Q: Which surface of the target does this binder cover?

A: A stretch of beta sheet and adjoining loops on ferrous iron transport protein A from Eubacteriales, largely hydrophobic with charged residues around it. The structures and outcomes here all come from computer prediction, and none is a measurement.

Q: The target is: MNKIMLNDLELGKSCYIRKIFLEENIKRRLQELGFIDGSLVKCVLKSPLNEPVAYFVKGTMIALREDVTKNILVERV

The starting 88-residue minibinder is: MKRLKIKNDYVWAKAAKLEDGRYAILIDYKDSVPQSDQLRIIEKLSKRFGVEYTQDIKGGAYVVIVENKEKAQEFLDLLEKEVEKLFQ

A model of the two together, with the target as the first chain:
Amino acid sequence: MNKIMLNDLELGKSCYIRKIFLEENIKRRLQELGFIDGSLVKCVLKSPLNEPVAYFVKGTMIALREDVTKNILVERV
Amino acid sequence: MKRLKIKNDYVWAKAAKLEDGRYAILIDYKDSVPQSDQLRIIEKLSKRFGVEYTQDIKGGAYVVIVENKEKAQEFLDLLEKEVEKLFQ
């Protein structure tokens, strides 16, 4: 199955953003960082408890926790 | 620091090489470290290294990008020292 939630993306793997199931304020902030349909995102670093996780998107990095990433639908590359 | 990593009672941090040769550093503070201390330290270090940082939505986690492995190790060493000062 190629479609997963972002929190399930393995370290070192990439995905395409498909849909965000989060409240409008958080969704808008993520979209400003490049979390829009078709954007390529890479999982770069994971904390030992699997959150926070650092993702590379649109030339920058952002740390996200599971309460966000479990609500972002992506497709594995 | 061969693994480009720190872990103590207050902070976990690790660096990883990006495809373009730069290094990303993920910093994750324990809840016991006040947000004001977290911000003071990241502001001090990011200014010293001439880099910008990002903060997670709820705070407690930060990411910076530095130009090479040597800078990543130096950043982590100084971060560890700054955090240790909080509890002396």

How are steps judged?

A: Against the incumbent, the best design so far. Swaps carry forward only when they beat it.

Q: Binder Arg22 grazes target Phe56 and Gly59, and Val63 rests on target Met61 and Ala63. Is Arg22→Lys/Val63→Ile a good idea for binding?

A: A bad idea; predicted binding drops. Lys22 has no lasting partner. Ile63 adds target Ala54 and Ile62, but binder Leu18 and Leu26 lose contacts, perhaps because the extra bulk shifts the fit.

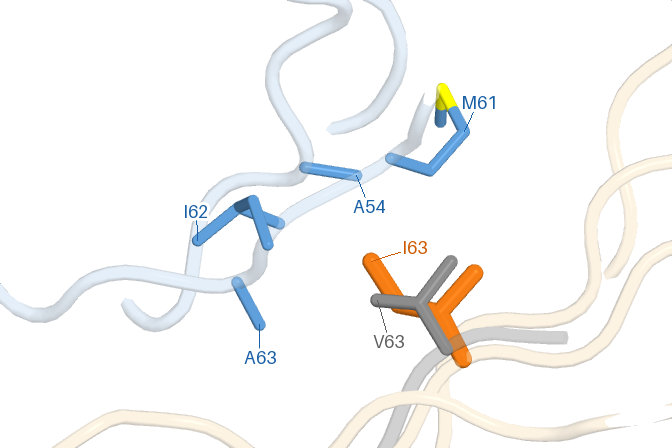
Val63→Ile, old side chain gray and new orange, with target Ala54, Met61, Ile62 and Ala63 in blue. Here and below, any dashes link polar atoms that lie close in one sampled model; the discussion ignores those that don't recur across predictions.

Q: Binder Ala61 touches target Pro52, and Ile65 target Met61. Does Ala61→Glu/Ile65→Leu make it stick better?

A: No, predicted binding is far worse. No reliable placement emerges, so contacts cannot explain it, though a charge against proline may be costly.

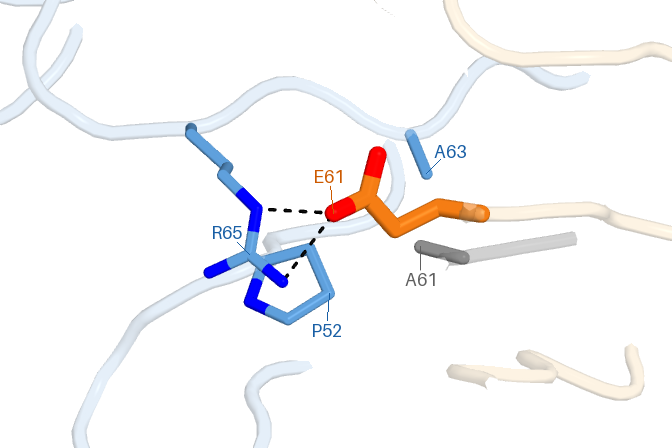
Ala61→Glu with target Pro52, Ala63 and Arg65.

Q: In the binder's loops, Glu19 pairs with target Lys42, while Asp56 pairs with target Arg65 and touches Ala63. Does Glu19→Asp/Asp56→Glu outperform the incumbent?

A: Yes, it is predicted to, and both swaps carry forward. The salt bridges persist, and Glu56 also lies against Arg65. Its longer reach may help, though neither swap is tested alone.

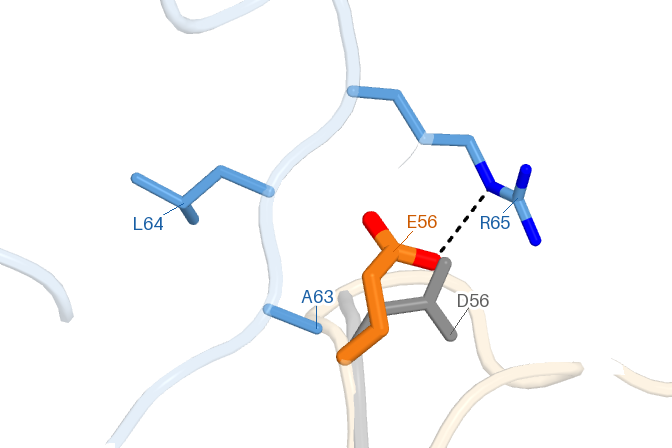
Asp56→Glu with target Ala63, Leu64 and Arg65.

Q: On the binder's strands, Leu18 covers target Val44 and Phe56, and Ala24 meets target Met61. Leu18→Gly/Ala24→Met: good idea or bad?

A: Bad; modelled binding falls sharply. Met24 adds target Val44, Leu45 and Ala54, but Gly18 holds nothing, and binder Asp28 loses its hydrogen bond. Methionine apparently cannot replace leucine's hydrophobic cover.

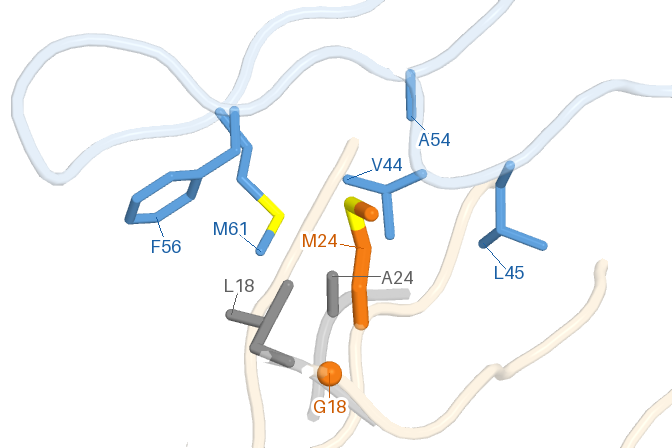
Leu18→Gly/Ala24→Met with target Val44, Leu45, Phe56 and Met61.

Q: Binder Leu26 sits on target Leu45, Pro52 and Ala54, and Lys58 pairs with target Asp67. Does Leu26→Phe/Lys58→Tyr improve binding?

A: No, it worsens in the prediction. Phe26 reaches more residues, but Tyr58 only brushes the target, and the salt bridge from binder Asp28 to target Arg65 also goes. Lost charge pairs may outweigh the added packing.

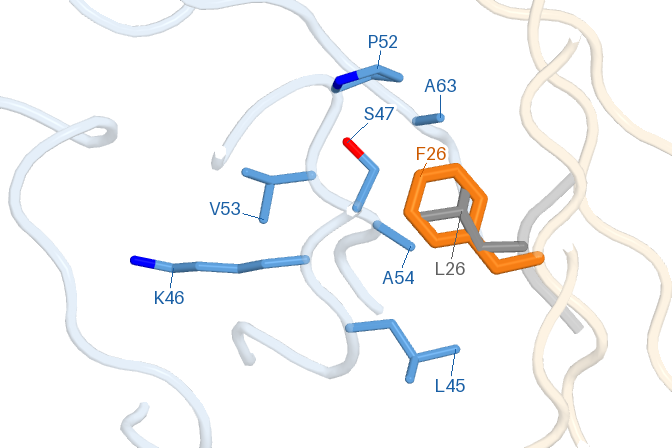
Leu26→Phe with target Leu45, Ser47, Pro52 and Ala54.

Q: Binder Ala15 skims target Leu45, on the strand where Leu18 covers target Val44 and Phe56. Does Ala15→Leu/Leu18→Ala beat the incumbent?

A: No, it is expected to underperform. Leu15 still only skims, and Ala18 touches target Met61 instead. Despite gains elsewhere, shortening position 18 again seems costly.

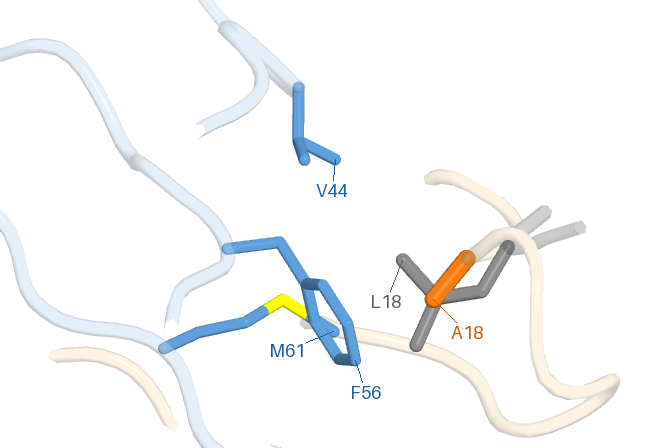
Leu18→Ala with target Val44, Phe56 and Met61.

Q: Is Ala24→His/Lys58→Gln a good idea, given that these binder residues meet target Met61 and Asp67, respectively?

A: A bad one; computed binding drops steeply, with no dependable docking. Histidine may crowd the sheet, and neutral glutamine cannot keep the salt bridge.

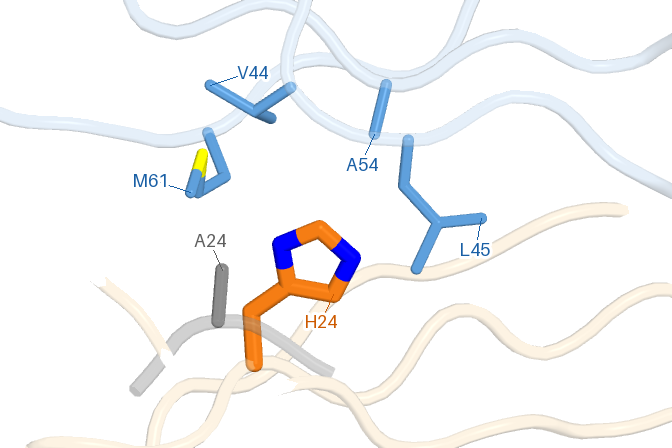
Ala24→His with target Val44, Leu45, Ala54 and Met61.

Q: In a binder loop, Thr54 hydrogen-bonds to the backbone of target Met61, and Ile57 touches target Arg29, Leu30 and Leu64. Does Thr54→Leu/Ile57→Glu tighten binding?

A: Yes, predicted binding improves, making this the incumbent. Leu54 packs against target Ile62, and Glu57 pairs with target Arg29. Target Arg65 trades its salt bridge with binder Asp28 for a hydrogen bond to binder Gly59's backbone. Either the packing or the new polar contacts could be responsible.

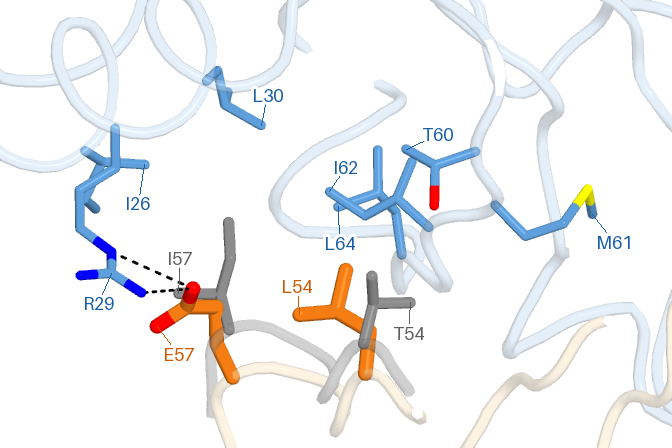
Thr54→Leu/Ile57→Glu with target Arg29, Met61, Ile62 and Leu64.

Q: Binder Asp28 hydrogen-bonds to target Ser47 and touches Pro52, while binder Glu56 pairs with target Arg65. Does Asp28→Asn/Glu56→Lys outperform the incumbent?

A: No, it is predicted to fall far short, with its placement uncertain. Lysine plausibly repels Arg65.

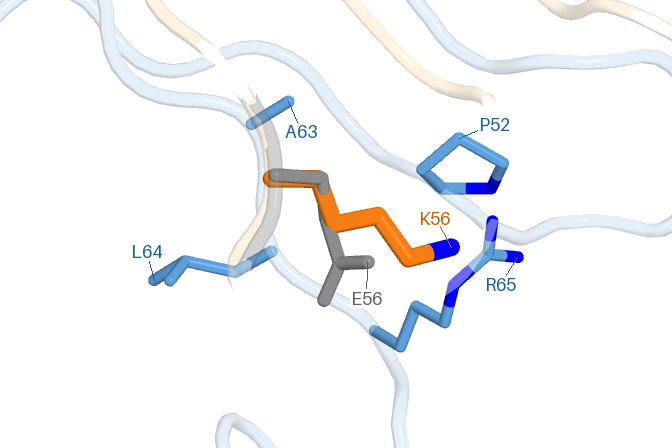
Glu56→Lys, laid onto the earlier design's pose, with target Ala63, Leu64 and Arg65.

Q: Binder Ala24 meets target Met61, and Leu26 meets target Leu45, Lys46, Pro52 and Ala54. Ala24→Phe/Leu26→Phe: good or bad?

A: Bad; expected affinity plunges, and no convincing complex forms. Two rings side by side on one strand may be too bulky for this surface.

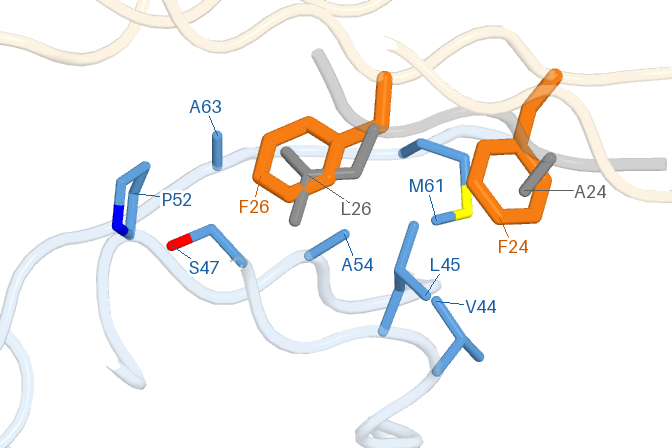
Ala24→Phe/Leu26→Phe with target Leu45, Pro52, Ala54 and Met61.

Q: Binder Glu57 pairs with target Arg29, and Gly59's backbone bonds to target Arg65. Does Glu57→Gln/Gly59→Tyr help it stick?

A: No, modelled binding is much worse. Tyr59 keeps the backbone bond and leans on Arg65, but Gln57 has no stable partner. Losing the charge or glycine's flexibility could explain it.

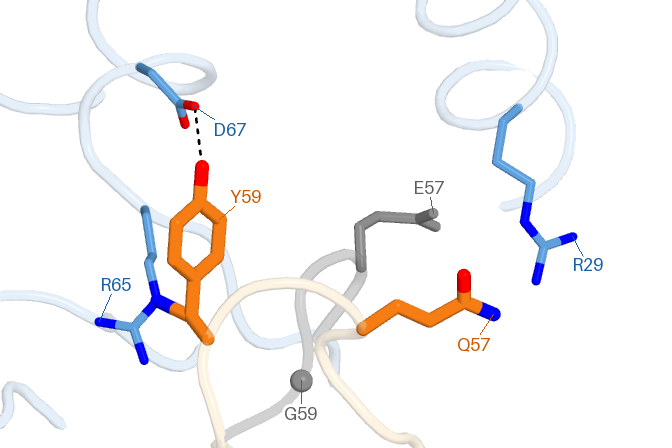
Glu57→Gln/Gly59→Tyr with target Arg29, Arg65 and Asp67.

Q: Target Arg65 pairs with binder Glu56 and is brushed by binder Gly60. Does Glu56→Arg/Gly60→Ser beat the incumbent?

A: No, it trails far behind in the prediction. Ser60 hydrogen-bonds to Arg65 and binder Asp28 pairs with it again, but binder positions 56 and 58 lose their salt bridges. A positive charge at 56 again looks unsuitable.

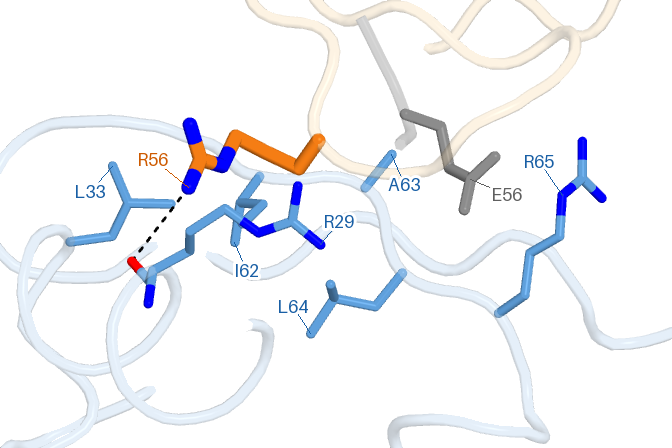
Glu56→Arg with target Ala63, Leu64 and Arg65.

Q: Binder Asp28 contacts target Ser47 and Pro52, and Val63 target Met61 and Ile62. Is Asp28→Ile/Val63→Ile a good idea?

A: No; predicted binding drops. Ile28 keeps the packing without the hydrogen bond. Ile63 adds target Ala54 and Ala63, while binder Leu26 loses target Lys46 and Pro52, again suggesting crowding.

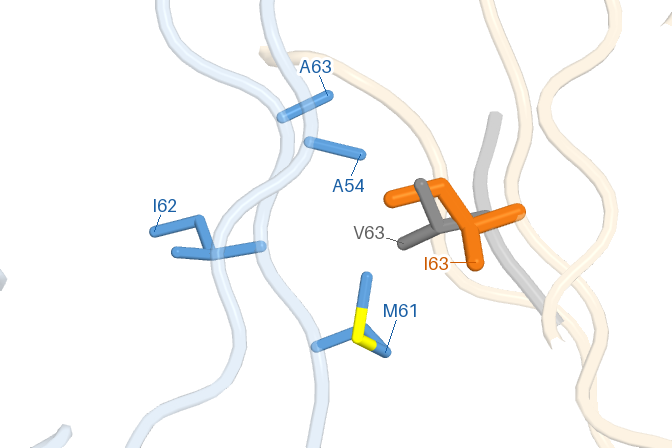
Val63→Ile with target Ala54, Met61, Ile62 and Ala63.

Q: Binder Ala16 rests on target Leu45, and Leu18 on target Val44 and Phe56. Does Ala16→Leu/Leu18→Glu improve binding?

A: No, it is computed to be far worse, with no trustworthy arrangement. A charge probably suits this greasy patch poorly, and Leu16 may not fit.

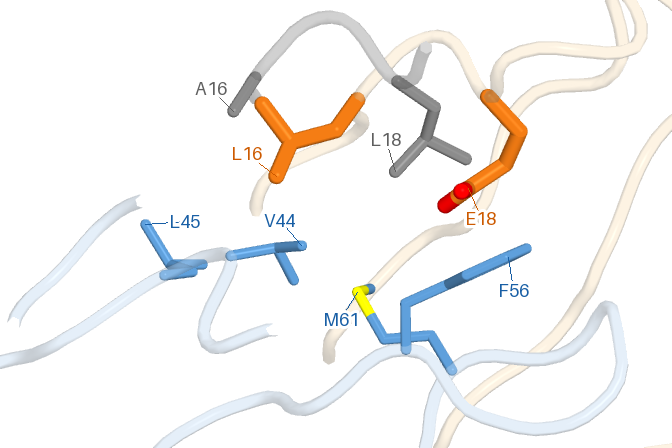
Ala16→Leu/Leu18→Glu with target Val44, Leu45 and Phe56.

Q: Binder Ala15 hardly reaches target Leu45, and Gly59 bonds to target Arg65. Does Ala15→Trp/Gly59→Ser outperform the incumbent?

A: No, it is predicted to underperform badly, leaving no reliable contacts to interpret. Tryptophan may disturb the strand, or the loop may need glycine.

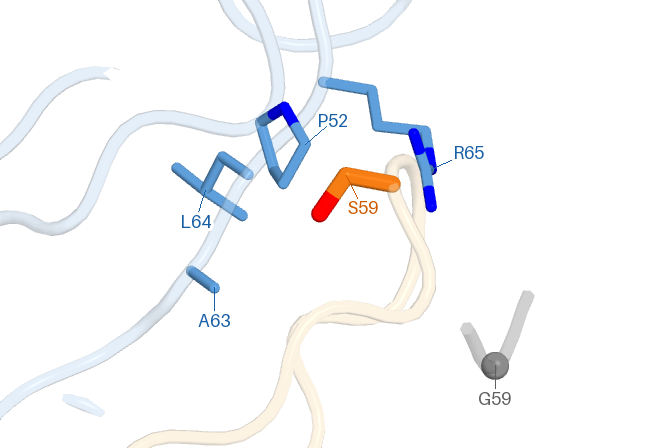
Gly59→Ser, laid onto the earlier design's pose, with target Pro52, Leu64 and Arg65.

Q: Binder Asp19 pairs with target Lys42, and Leu26 lies against target Leu45, Lys46, Pro52 and Ala54. Asp19→Glu/Leu26→Asn: good idea or bad?

A: Bad; predicted binding falls heavily and the docking is unresolved. Glu19 makes the same salt bridge in the starting design, so polar asparagine at a hydrophobic site is the likelier cause.

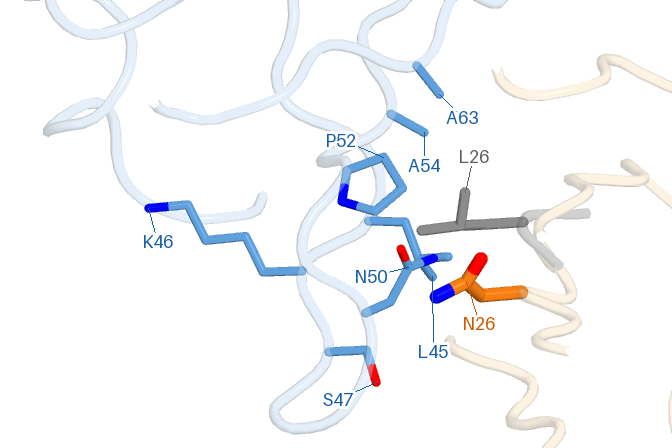
Leu26→Asn with target Leu45, Lys46, Pro52 and Ala54.

Q: With binder Asp28 on target Ser47 and Pro52, and Val63 on target Met61 and Ile62, does Asp28→Val/Val63→Thr make it stick better?

A: Yes, modelled binding improves, and both swaps stay. Val28 touches just Pro52. Thr63 packs against target Met61 and Ala63 and hydrogen-bonds to Met61's backbone, while binder Ile65 gains target Phe56. Threonine adds a hydroxyl at about valine's size, which may help, though Val28 could share the credit.

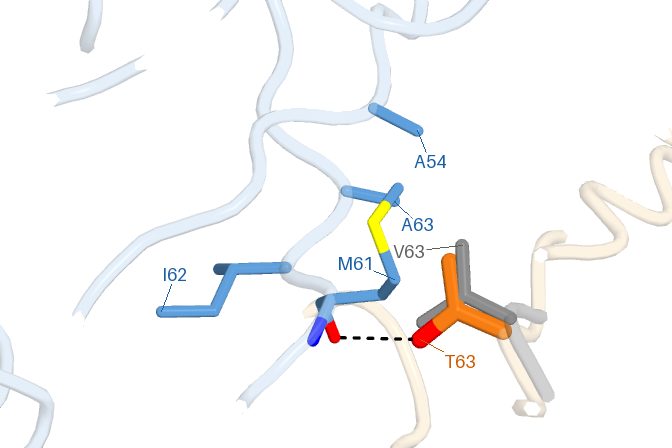
Val63→Thr with target Ala54, Met61, Ile62 and Ala63.

Q: Which design is best overall?

A: The one carrying Glu19→Asp/Asp28→Val/Thr54→Leu/Asp56→Glu/Ile57→Glu/Val63→Thr. Its interface is confidently modelled, and it is predicted to bind far better than the start: MKRLKIKNDYVWAKAAKLDDGRYAILIVYKDSVPQSDQLRIIEKLSKRFGVEYLQEEKGGAYTVIVENKEKAQEFLDLLEKEVEKLFQ

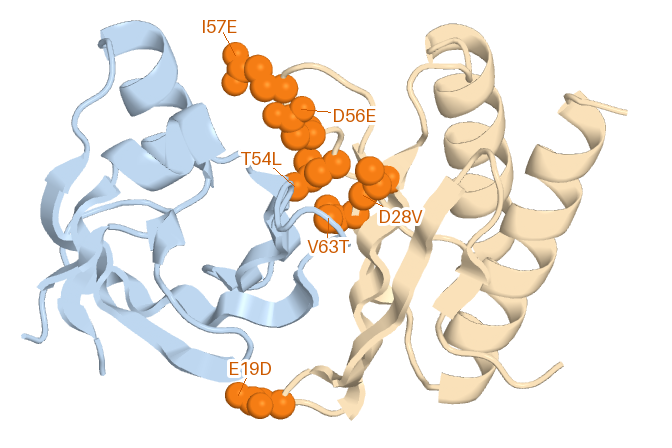
The final complex, target pale blue and binder pale orange, with changed side chains as orange spheres.

Q: What does this target want from a binder?

A: The predictions favor closely fitting hydrophobic strands: binder Leu18 over target Val44 and Phe56, Leu26 over target Leu45 and Ala54, Ile65 on target Met61, and small alanines at binder positions 16, 24 and 61. They also favor binder Val28 together with Thr63, which bonds to the target's backbone.

In the binder's loops, they favor acids at 19 and 56 for target Lys42 and Arg65, lysine at 58 for target Asp67, and glycine at 59. Binder Leu54 and Glu57 help as a pair, although Glu57's salt bridge is not among the final contacts.

Since the swaps come in pairs, single-position lessons are inferences, but the predictions argue against a positive charge at binder position 56, short or polar replacements for Leu18 and Leu26, and extra bulk at 24, 26 or 63, even when it adds contacts.